The starting design is a 65-residue helical minibinder that finds no well-defined position on its target, the lasso peptide biosynthesis B2 protein from Enterobacteriaceae. Every structure and binding outcome here is computed, and none is measured.

Target sequence, possibly one domain of the protein: MQWTDVMLITPDTLKITCFNKDLVVLDLLKDEYTVLENTADSFLTFQIPDPEVEAFLNGEKNCRYLHADSHNNPESFLEVRWMKPRVRIKHSSALARISALRAMLHCRHGLNRGGLMVLKRQFSQSQTSGYETKITPEVDIRIKKEIAALNSVFDLIDHENPCLVYSCALKQRLISRKIGATLVIGVRTRPFYSHAWVEVDSTVVSDDPDLRKKTSVILEC

Starting binder: SKFARAVILLLLFYGPAYSPELKAEAQAFIDRDPDPDDPEDARIFADLQRRMSRAAEEWVEAERR

This is the structural model for those sequences.
Amino acid sequence: MQWTDVMLITPDTLKITCFNKDLVVLDLLKDEYTVLENTADSFLTFQIPDPEVEAFLNGEKNCRYLHADSHNNPESFLEVRWMKPRVRIKHSSALARISALRAMLHCRHGLNRGGLMVLKRQFSQSQTSGYETKITPEVDIRIKKEIAALNSVFDLIDHENPCLVYSCALKQRLISRKIGATLVIGVRTRPFYSHAWVEVDSTVVSDDPDLRKKTSVILEC
Amino acid sequence: SKFARAVILLLLFYGPAYSPELKAEAQAFIDRDPDPDDPEDARIFADLQRRMSRAAEEWVEAERR
């Protein structure tokens, strides 16, 4: 069952999805996740008196994130550590590096001011009509050049949320090159894991190609 | 109803942001069991959701200072 078909109406500050039987809520204002274990079925059928949902309605705010300490778990594909994508291109121009650095700093500033909500609003205001949406060999090279430039400057600053900052910056760079790029955030539970990546032409360009199958998408912009 | 659930979520996540008057208005809307297919309920929901989201934004900004 597609969550988007059932959960058509949510406040503009919250995003909701299910992973297996667990409900996941993303607060775009606070950049916080709430996981309600075993509540997805009750919520989908509109059965309000679920004990975990009632606890939230009564102001109990102790959301239990599943611990991300699952590195020996058979589900190792959901590692807590993100790594930059690798590309064969070894050289980036000074202009490309400066542009990537500026995009990275802009995304950090937006996240620090107002979290994901600010970035979502900025991306929603972008005009993308006429942008490249197919990955031809030429477009692929341009994407890889932007990845190479971002990689060359990304580690100059420590990041609290490296996959999110990287993905936002890459999306911004690709949009500036008139390439239709989507920022996607997926989640899973048991253990809890959230991950951000970039897609072009419904293809993951910044991470493993199977992320939509391994997670439940909670945000696309 | 889907409108009621969206308002319940706002109350749950941002309750401290809302005045007693806005909470009462939100609760009355929830109790009415609004119809997503009724244009008037859709208009009321859109206005209510906007005001509640704005109050939540102002409250979160205040907490950051």

Each mutant is compared with the parent, meaning the best design up to that point.

Does the binder gain or lose affinity with alanine in place of Leu9, a first-helix residue whose contacts are undefined?

Prediction: It loses affinity, and Leu9 stays. The mutant has no reliable position either, so contacts cannot explain the loss, though alanine offers less hydrophobic surface to bury.

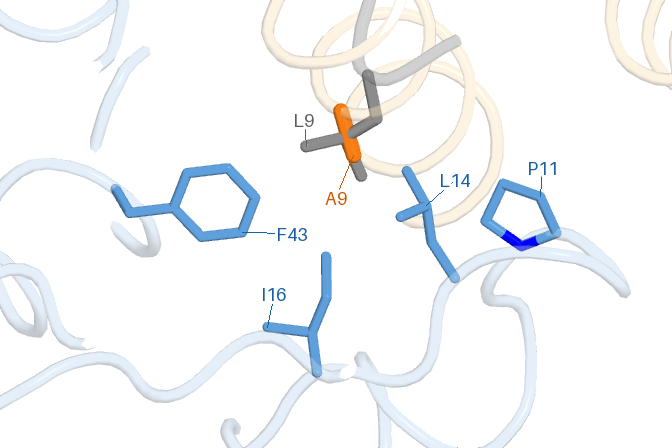
Alanine (orange) in place of binder Leu9 (gray), with target Pro11, Leu14, Ile16 and Phe43 in blue. The close-ups each come from a single predicted structure, whose polar contacts are dashed; a bond that most other predictions lack is treated as absent in the text.

Which way does binding move with methionine in place of Gln49, which lies in the binder's third helix and has no assignable partner?

Prediction: Nowhere; it stays about flat, and the parent is kept. Trading a polar amide for a nonpolar chain of similar length leaves the binder's placement uncertain.

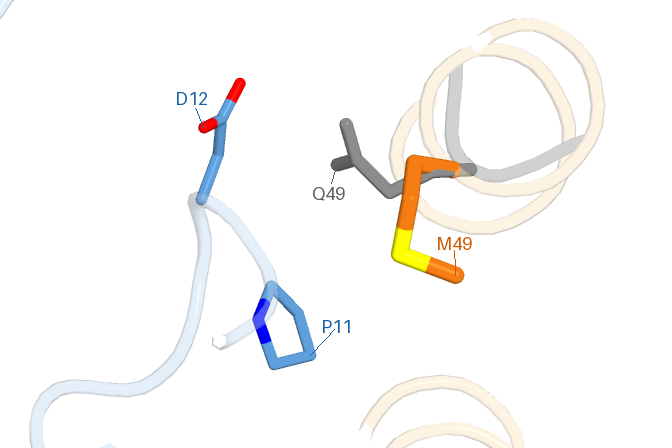
Methionine in place of binder Gln49, with target Pro11 and Asp12.

Does arginine in place of Tyr14, a first-helix residue with unknown contacts, make this a weaker binder?

Prediction: Yes, weaker, so Tyr14 is retained. A flexible, charged chain may be a poor substitute for an aromatic ring, but the complex remains too uncertain to show why.

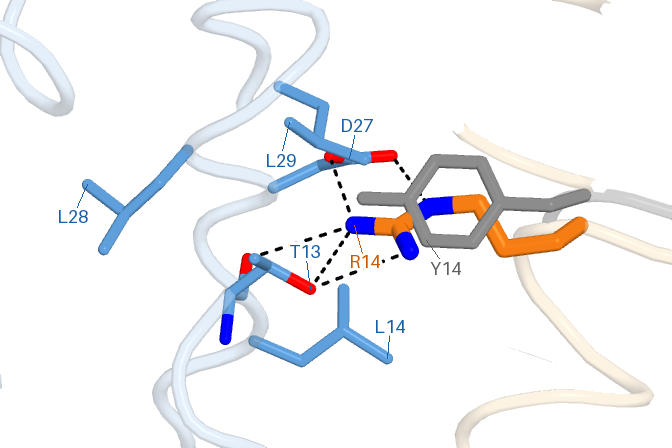
Arginine in place of binder Tyr14, with target Thr13, Leu14, Asp27 and Leu29.

Is binding favoured or disfavoured by threonine in place of Ala56, in the third helix of the still unplaced binder?

Prediction: It is disfavoured, and alanine stays. No dependable contacts emerge. Threonine branches close to the backbone and generally suits helices less well than alanine, which may contribute.

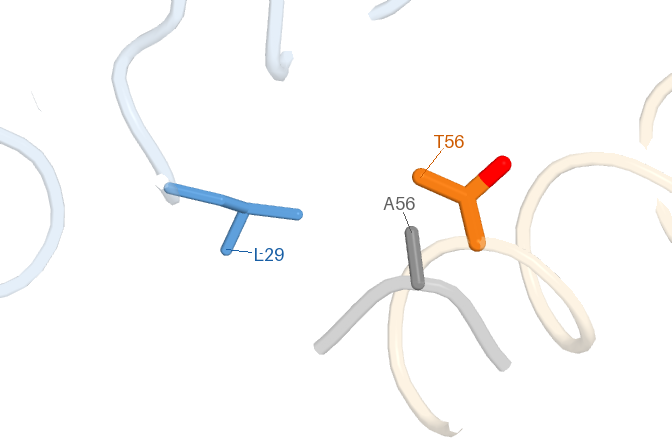
Threonine in place of binder Ala56, with target Leu29.

How does binding look with arginine in place of Lys2 in the first helix, plus leucine in place of Ala56 and lysine in place of Glu57 in the third, all without defined partners?

Prediction: Poor; binding deteriorates, and all three are dropped. The binder remains unsettled, and the effects of the altered basic group, the added bulk and the charge reversal cannot be separated.

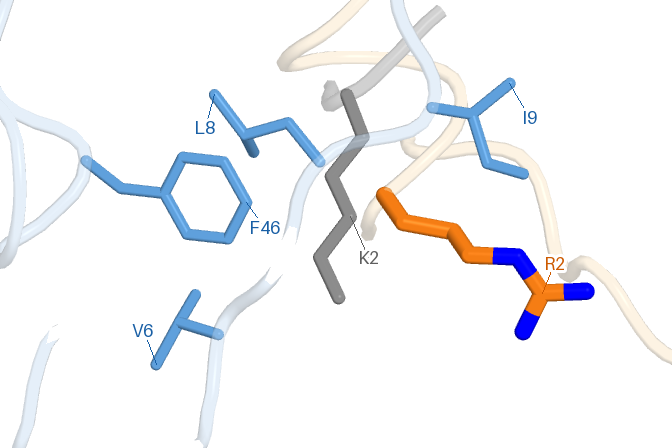
Arginine in place of binder Lys2, with target Val6, Leu8, Ile9 and Phe46.

Is proline in place of Lys2, at the start of the first helix where contacts are likewise undefined, an improvement or a regression?

Prediction: A large improvement, and this mutant becomes the parent. The binder now takes a definite position, with Pro2 resting against target Ile9. Proline is well tolerated at the beginning of a helix, and its rigid, nonpolar ring probably suits this hydrophobic neighbour better than a long, charged chain.

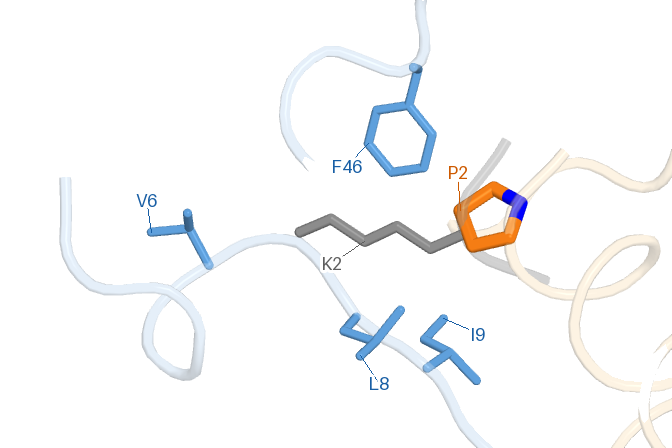
Proline in place of binder Lys2, with target Val6, Leu8, Ile9 and Phe46.

Ser53, in the binder's third helix, hydrogen-bonds to target Asp12. Is affinity gained or lost with tyrosine in its place?

Prediction: Much affinity is lost, and Ser53 stays. The binder no longer docks in a defined way. A small hydroxyl-bearing residue seems to fit beside Asp12, whereas tyrosine carries its hydroxyl on a large ring that may crowd the interface.

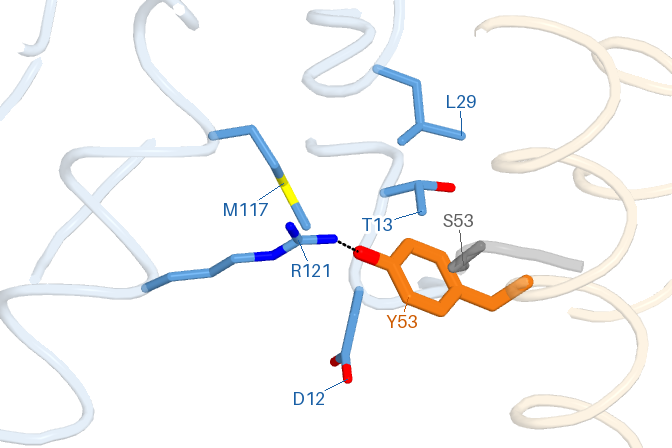
Tyrosine in place of binder Ser53, with target Asp12, Thr13, Leu29, Met117 and Arg121.

In which direction does binding go with valine in place of Phe45, a third-helix residue that lies against target Ile9?

Prediction: Sharply downward, so the parent stands. Val45 makes no lasting contact with the target. Binder Ala6 also loses target Thr10, while binder Gln49 loses its packing with target Pro11 and its hydrogen bond to the Asp12 backbone. Valine is probably too short to reach Ile9, loosening the surrounding interface.

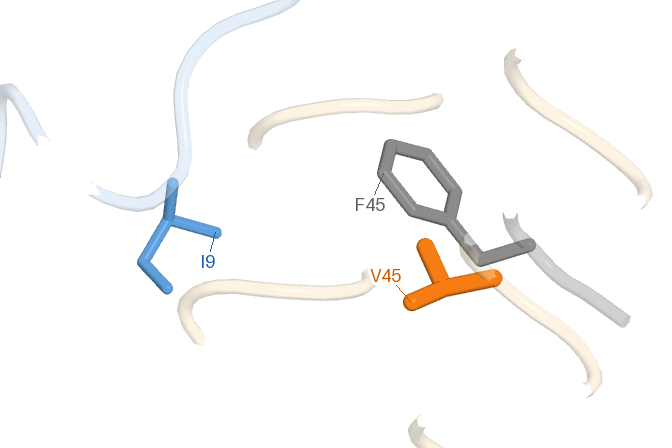
Valine in place of binder Phe45, with target Ile9.

Phe13, in the binder's first helix, nestles against target Leu14, Val25 and Thr34. Does tyrosine in its place weaken binding?

Prediction: Yes, and Phe13 is kept. Tyrosine still meets Leu14 and Val25 and forms a hydrogen bond to Thr34, but the binder shifts. Accommodating a hydroxyl in this largely nonpolar patch may cost more than the bond returns.

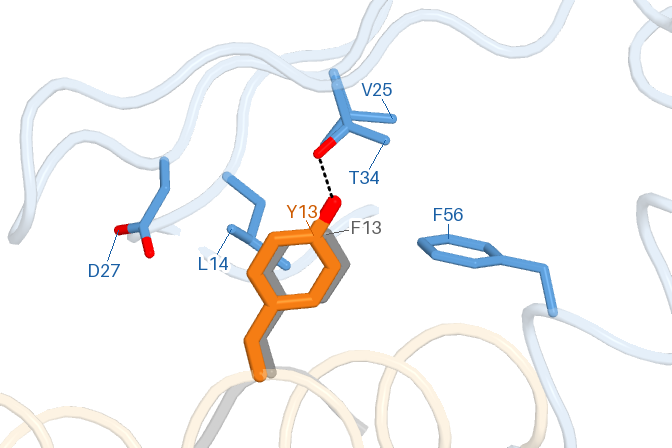
Tyrosine in place of binder Phe13, with target Leu14, Val25, Asp27, Thr34 and Phe56.

Does tyrosine in place of Trp59, which leans from the third helix onto target Lys30, favour or disfavour binding?

Prediction: It does neither, and the parent carries on. The smaller ring has no persistent target contact, suggesting that tryptophan's contact with Lys30 contributes little.

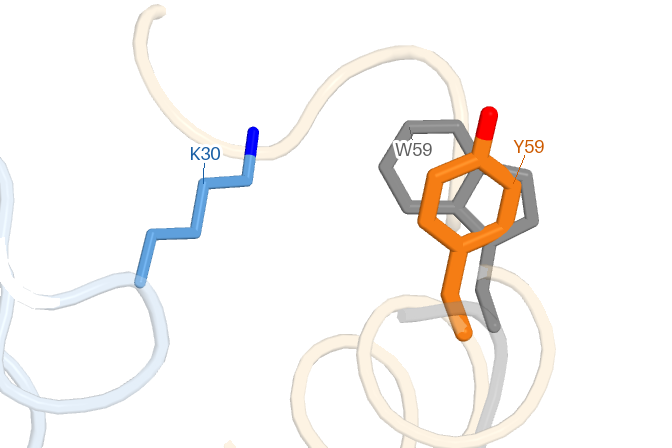
Tyrosine in place of binder Trp59, with target Lys30.

In the binder's first helix, Leu10 touches target Pro11, and Phe13 touches target Leu14, Val25 and Thr34. In its third, Arg64 hydrogen-bonds to the target backbone at Leu29 and Arg113 and lies against Gly114. How do phenylalanine in place of Leu10, valine in place of Phe13 and glutamine in place of Arg64 look together?

Prediction: Very poor; binding falls steeply, and none is kept. The binder loses its defined position. Removing the ring at 13, shortening the reach at 64 and adding bulk at 10 could each contribute.

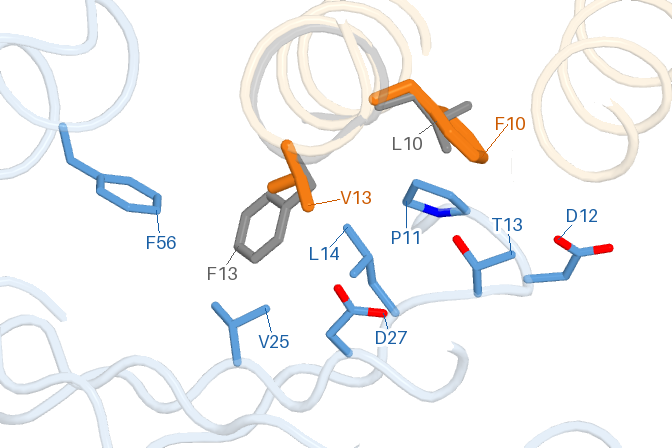
Valine in place of binder Phe13 and phenylalanine in place of Leu10, overlaid on the parent's pose, with target Pro11, Leu14, Val25, Asp27 and Phe56.

In the current parent, Gln49 contacts target Pro11 and Asp12 and hydrogen-bonds to the Asp12 backbone. Is methionine in place of Gln49 an improvement or a regression in this setting?

Prediction: A regression, so glutamine stays. Methionine keeps only the Pro11 contact. Binder Ile8 and Leu9 pick up target Ile48 and Ile16 respectively, while binder Ala6 loses target Thr10 and Pro11. The amide's hydrogen bond probably matters once the binder is seated, which would explain why the same mutation is neutral in the starting design.

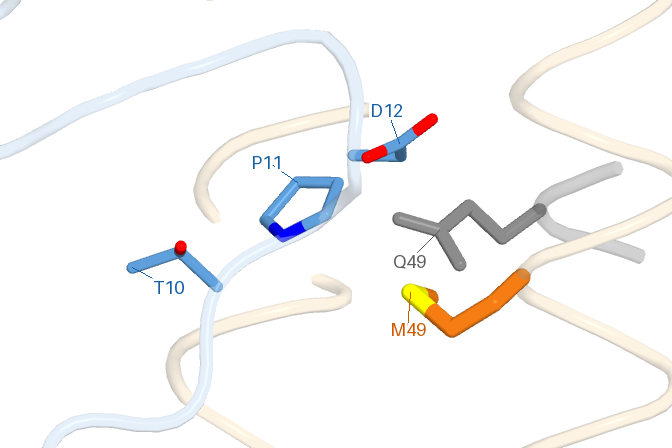
Methionine in place of binder Gln49, with target Thr10, Pro11 and Asp12.

Binder Arg64 reaches target Gly114 and the backbone of target Leu29 and Arg113. Does leucine in its place, as a lone mutation, gain or lose affinity?

Prediction: It loses affinity, and Arg64 remains. Leucine finds no consistent partner, probably because it is shorter and its side chain cannot donate hydrogen bonds to backbone carbonyls.

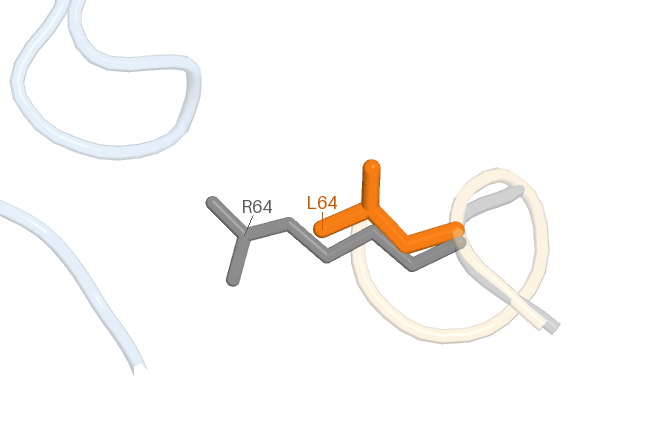
Leucine in place of binder Arg64, with the parent overlaid on the mutant's pose and no target residue near enough to draw.

Binder Leu12, in the first helix, sits against target Phe56 and Leu57, binder Ala56 grazes target Leu29, and Arg64 holds the target backbone as before. Where does binding go with phenylalanine in place of Leu12, isoleucine in place of Ala56 and threonine in place of Arg64?

Prediction: Far downward, and the parent is unchanged. No reliable docking remains. Losing Arg64 and enlarging Ala56 each echo an unfavourable single mutation, and a ring at 12 may add crowding, but their shares are unknown.

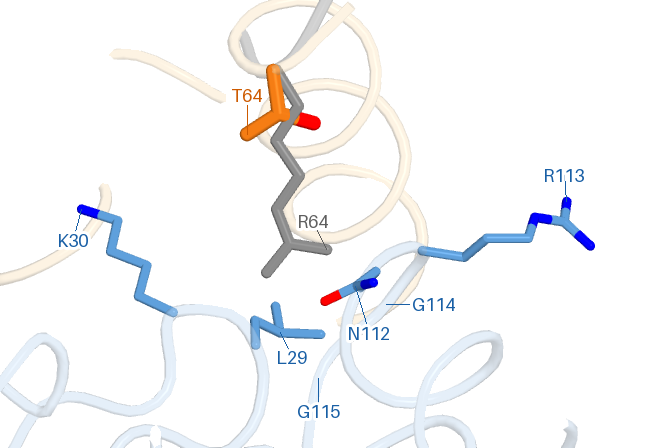
Threonine in place of binder Arg64, overlaid on the parent's pose, with target Leu29, Lys30, Arg113 and Gly114.

Does tyrosine in place of Phe45, the binder ring resting on target Ile9, make for a weaker binder?

Prediction: No, a stronger one, which becomes the parent. Tyr45 preserves the packing against Ile9. Binder Gln49 gains a hydrogen bond to target Asp12 as binder Ser53 loses its own, and binder Ala6 and Leu9 lose target Pro11. The contrast with valine suggests that an aromatic ring is needed here, though these mixed changes do not clearly explain the hydroxyl's benefit.

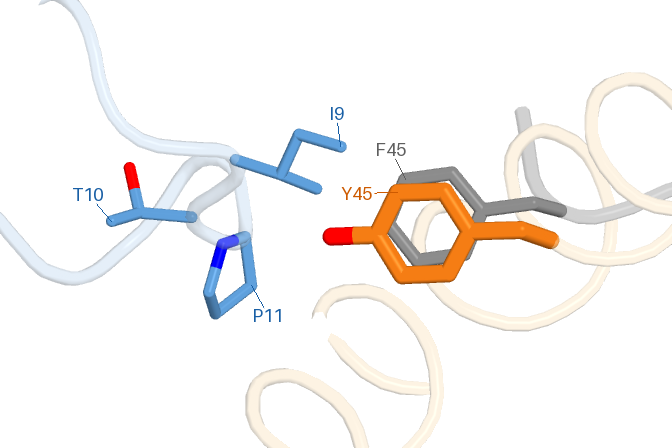
Tyrosine in place of binder Phe45, with target Ile9, Thr10 and Pro11.

In this parent's first helix, Arg5 lies against target Phe43 and Phe46 and hydrogen-bonds to the Phe43 backbone. Binder Ile8 has no regular partner, and binder Leu12 now only brushes target Phe56 and Leu57. Do phenylalanine in place of Arg5, arginine in place of Ile8 and valine in place of Leu12 together favour or disfavour binding?

Prediction: They favour it, and all three are carried forward. Phe5 packs with target Phe43, Phe46 and Leu57. Arg8 forms a salt bridge with target Glu54, lies along Leu57 and hydrogen-bonds to Asn58, while Val12 settles against target Phe56 and Leu57. Elsewhere, binder Pro2, Ala6 and Leu9 gain target Met1, Pro11 and Leu14 respectively, and binder Phe13 loses target Thr34. The helix seems to match both the hydrophobic patch and its polar rim better, although no single mutation can take the credit.

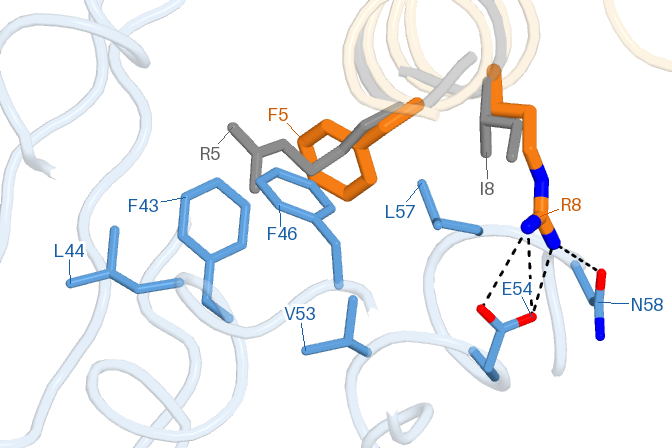
Phenylalanine in place of binder Arg5 and arginine in place of Ile8, with target Phe43, Phe46, Glu54, Leu57 and Asn58.

This mutant is the best design overall, predicted to bind far better than the start and with a confidently modelled interface. Its changed residues are Pro2, Phe5, Arg8, Val12 and Tyr45.

Final binder: SPFAFAVRLLLVFYGPAYSPELKAEAQAFIDRDPDPDDPEDARIYADLQRRMSRAAEEWVEAERR

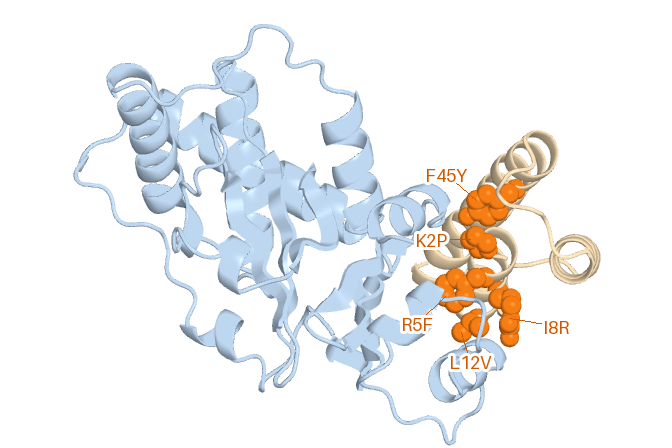
The whole final complex, with the target in pale blue, the binder in pale orange and the side chains that differ from the start as orange spheres.

What does this target want from a binder?

The predictions favour a largely hydrophobic face on the first helix. Proline at position 2, beside target Ile9, has the clearest support. Binder Leu9 and Phe13 meet target Leu14, with Phe13 extending to Val25 and Phe56, while binder Tyr14 combines ring packing with hydrogen bonds to target Thr13 and Asp27. Binder Phe5, Arg8 and Val12 are supported as a set, offering nonpolar surface to target Phe43, Phe46, Phe56 and Leu57 and a positive charge to Glu54.

On the third helix, the predictions favour an aromatic ring at 45, preferably tyrosine, which in the final model both packs against target Ile9 and hydrogen-bonds to its backbone. They also favour polar side chains that reach the target backbone: glutamine at 49 for Asp12, and arginine at 64 for Leu29 and Arg113. Position 59 accepts either tryptophan or tyrosine.

The predictions argue against trimming binder position 9 to alanine or 45 to valine, adding a hydroxyl at 13, placing arginine at 14, enlarging the small residues at 53 and 56, and replacing the hydrogen-bonding groups at 49 and 64 with nonpolar ones.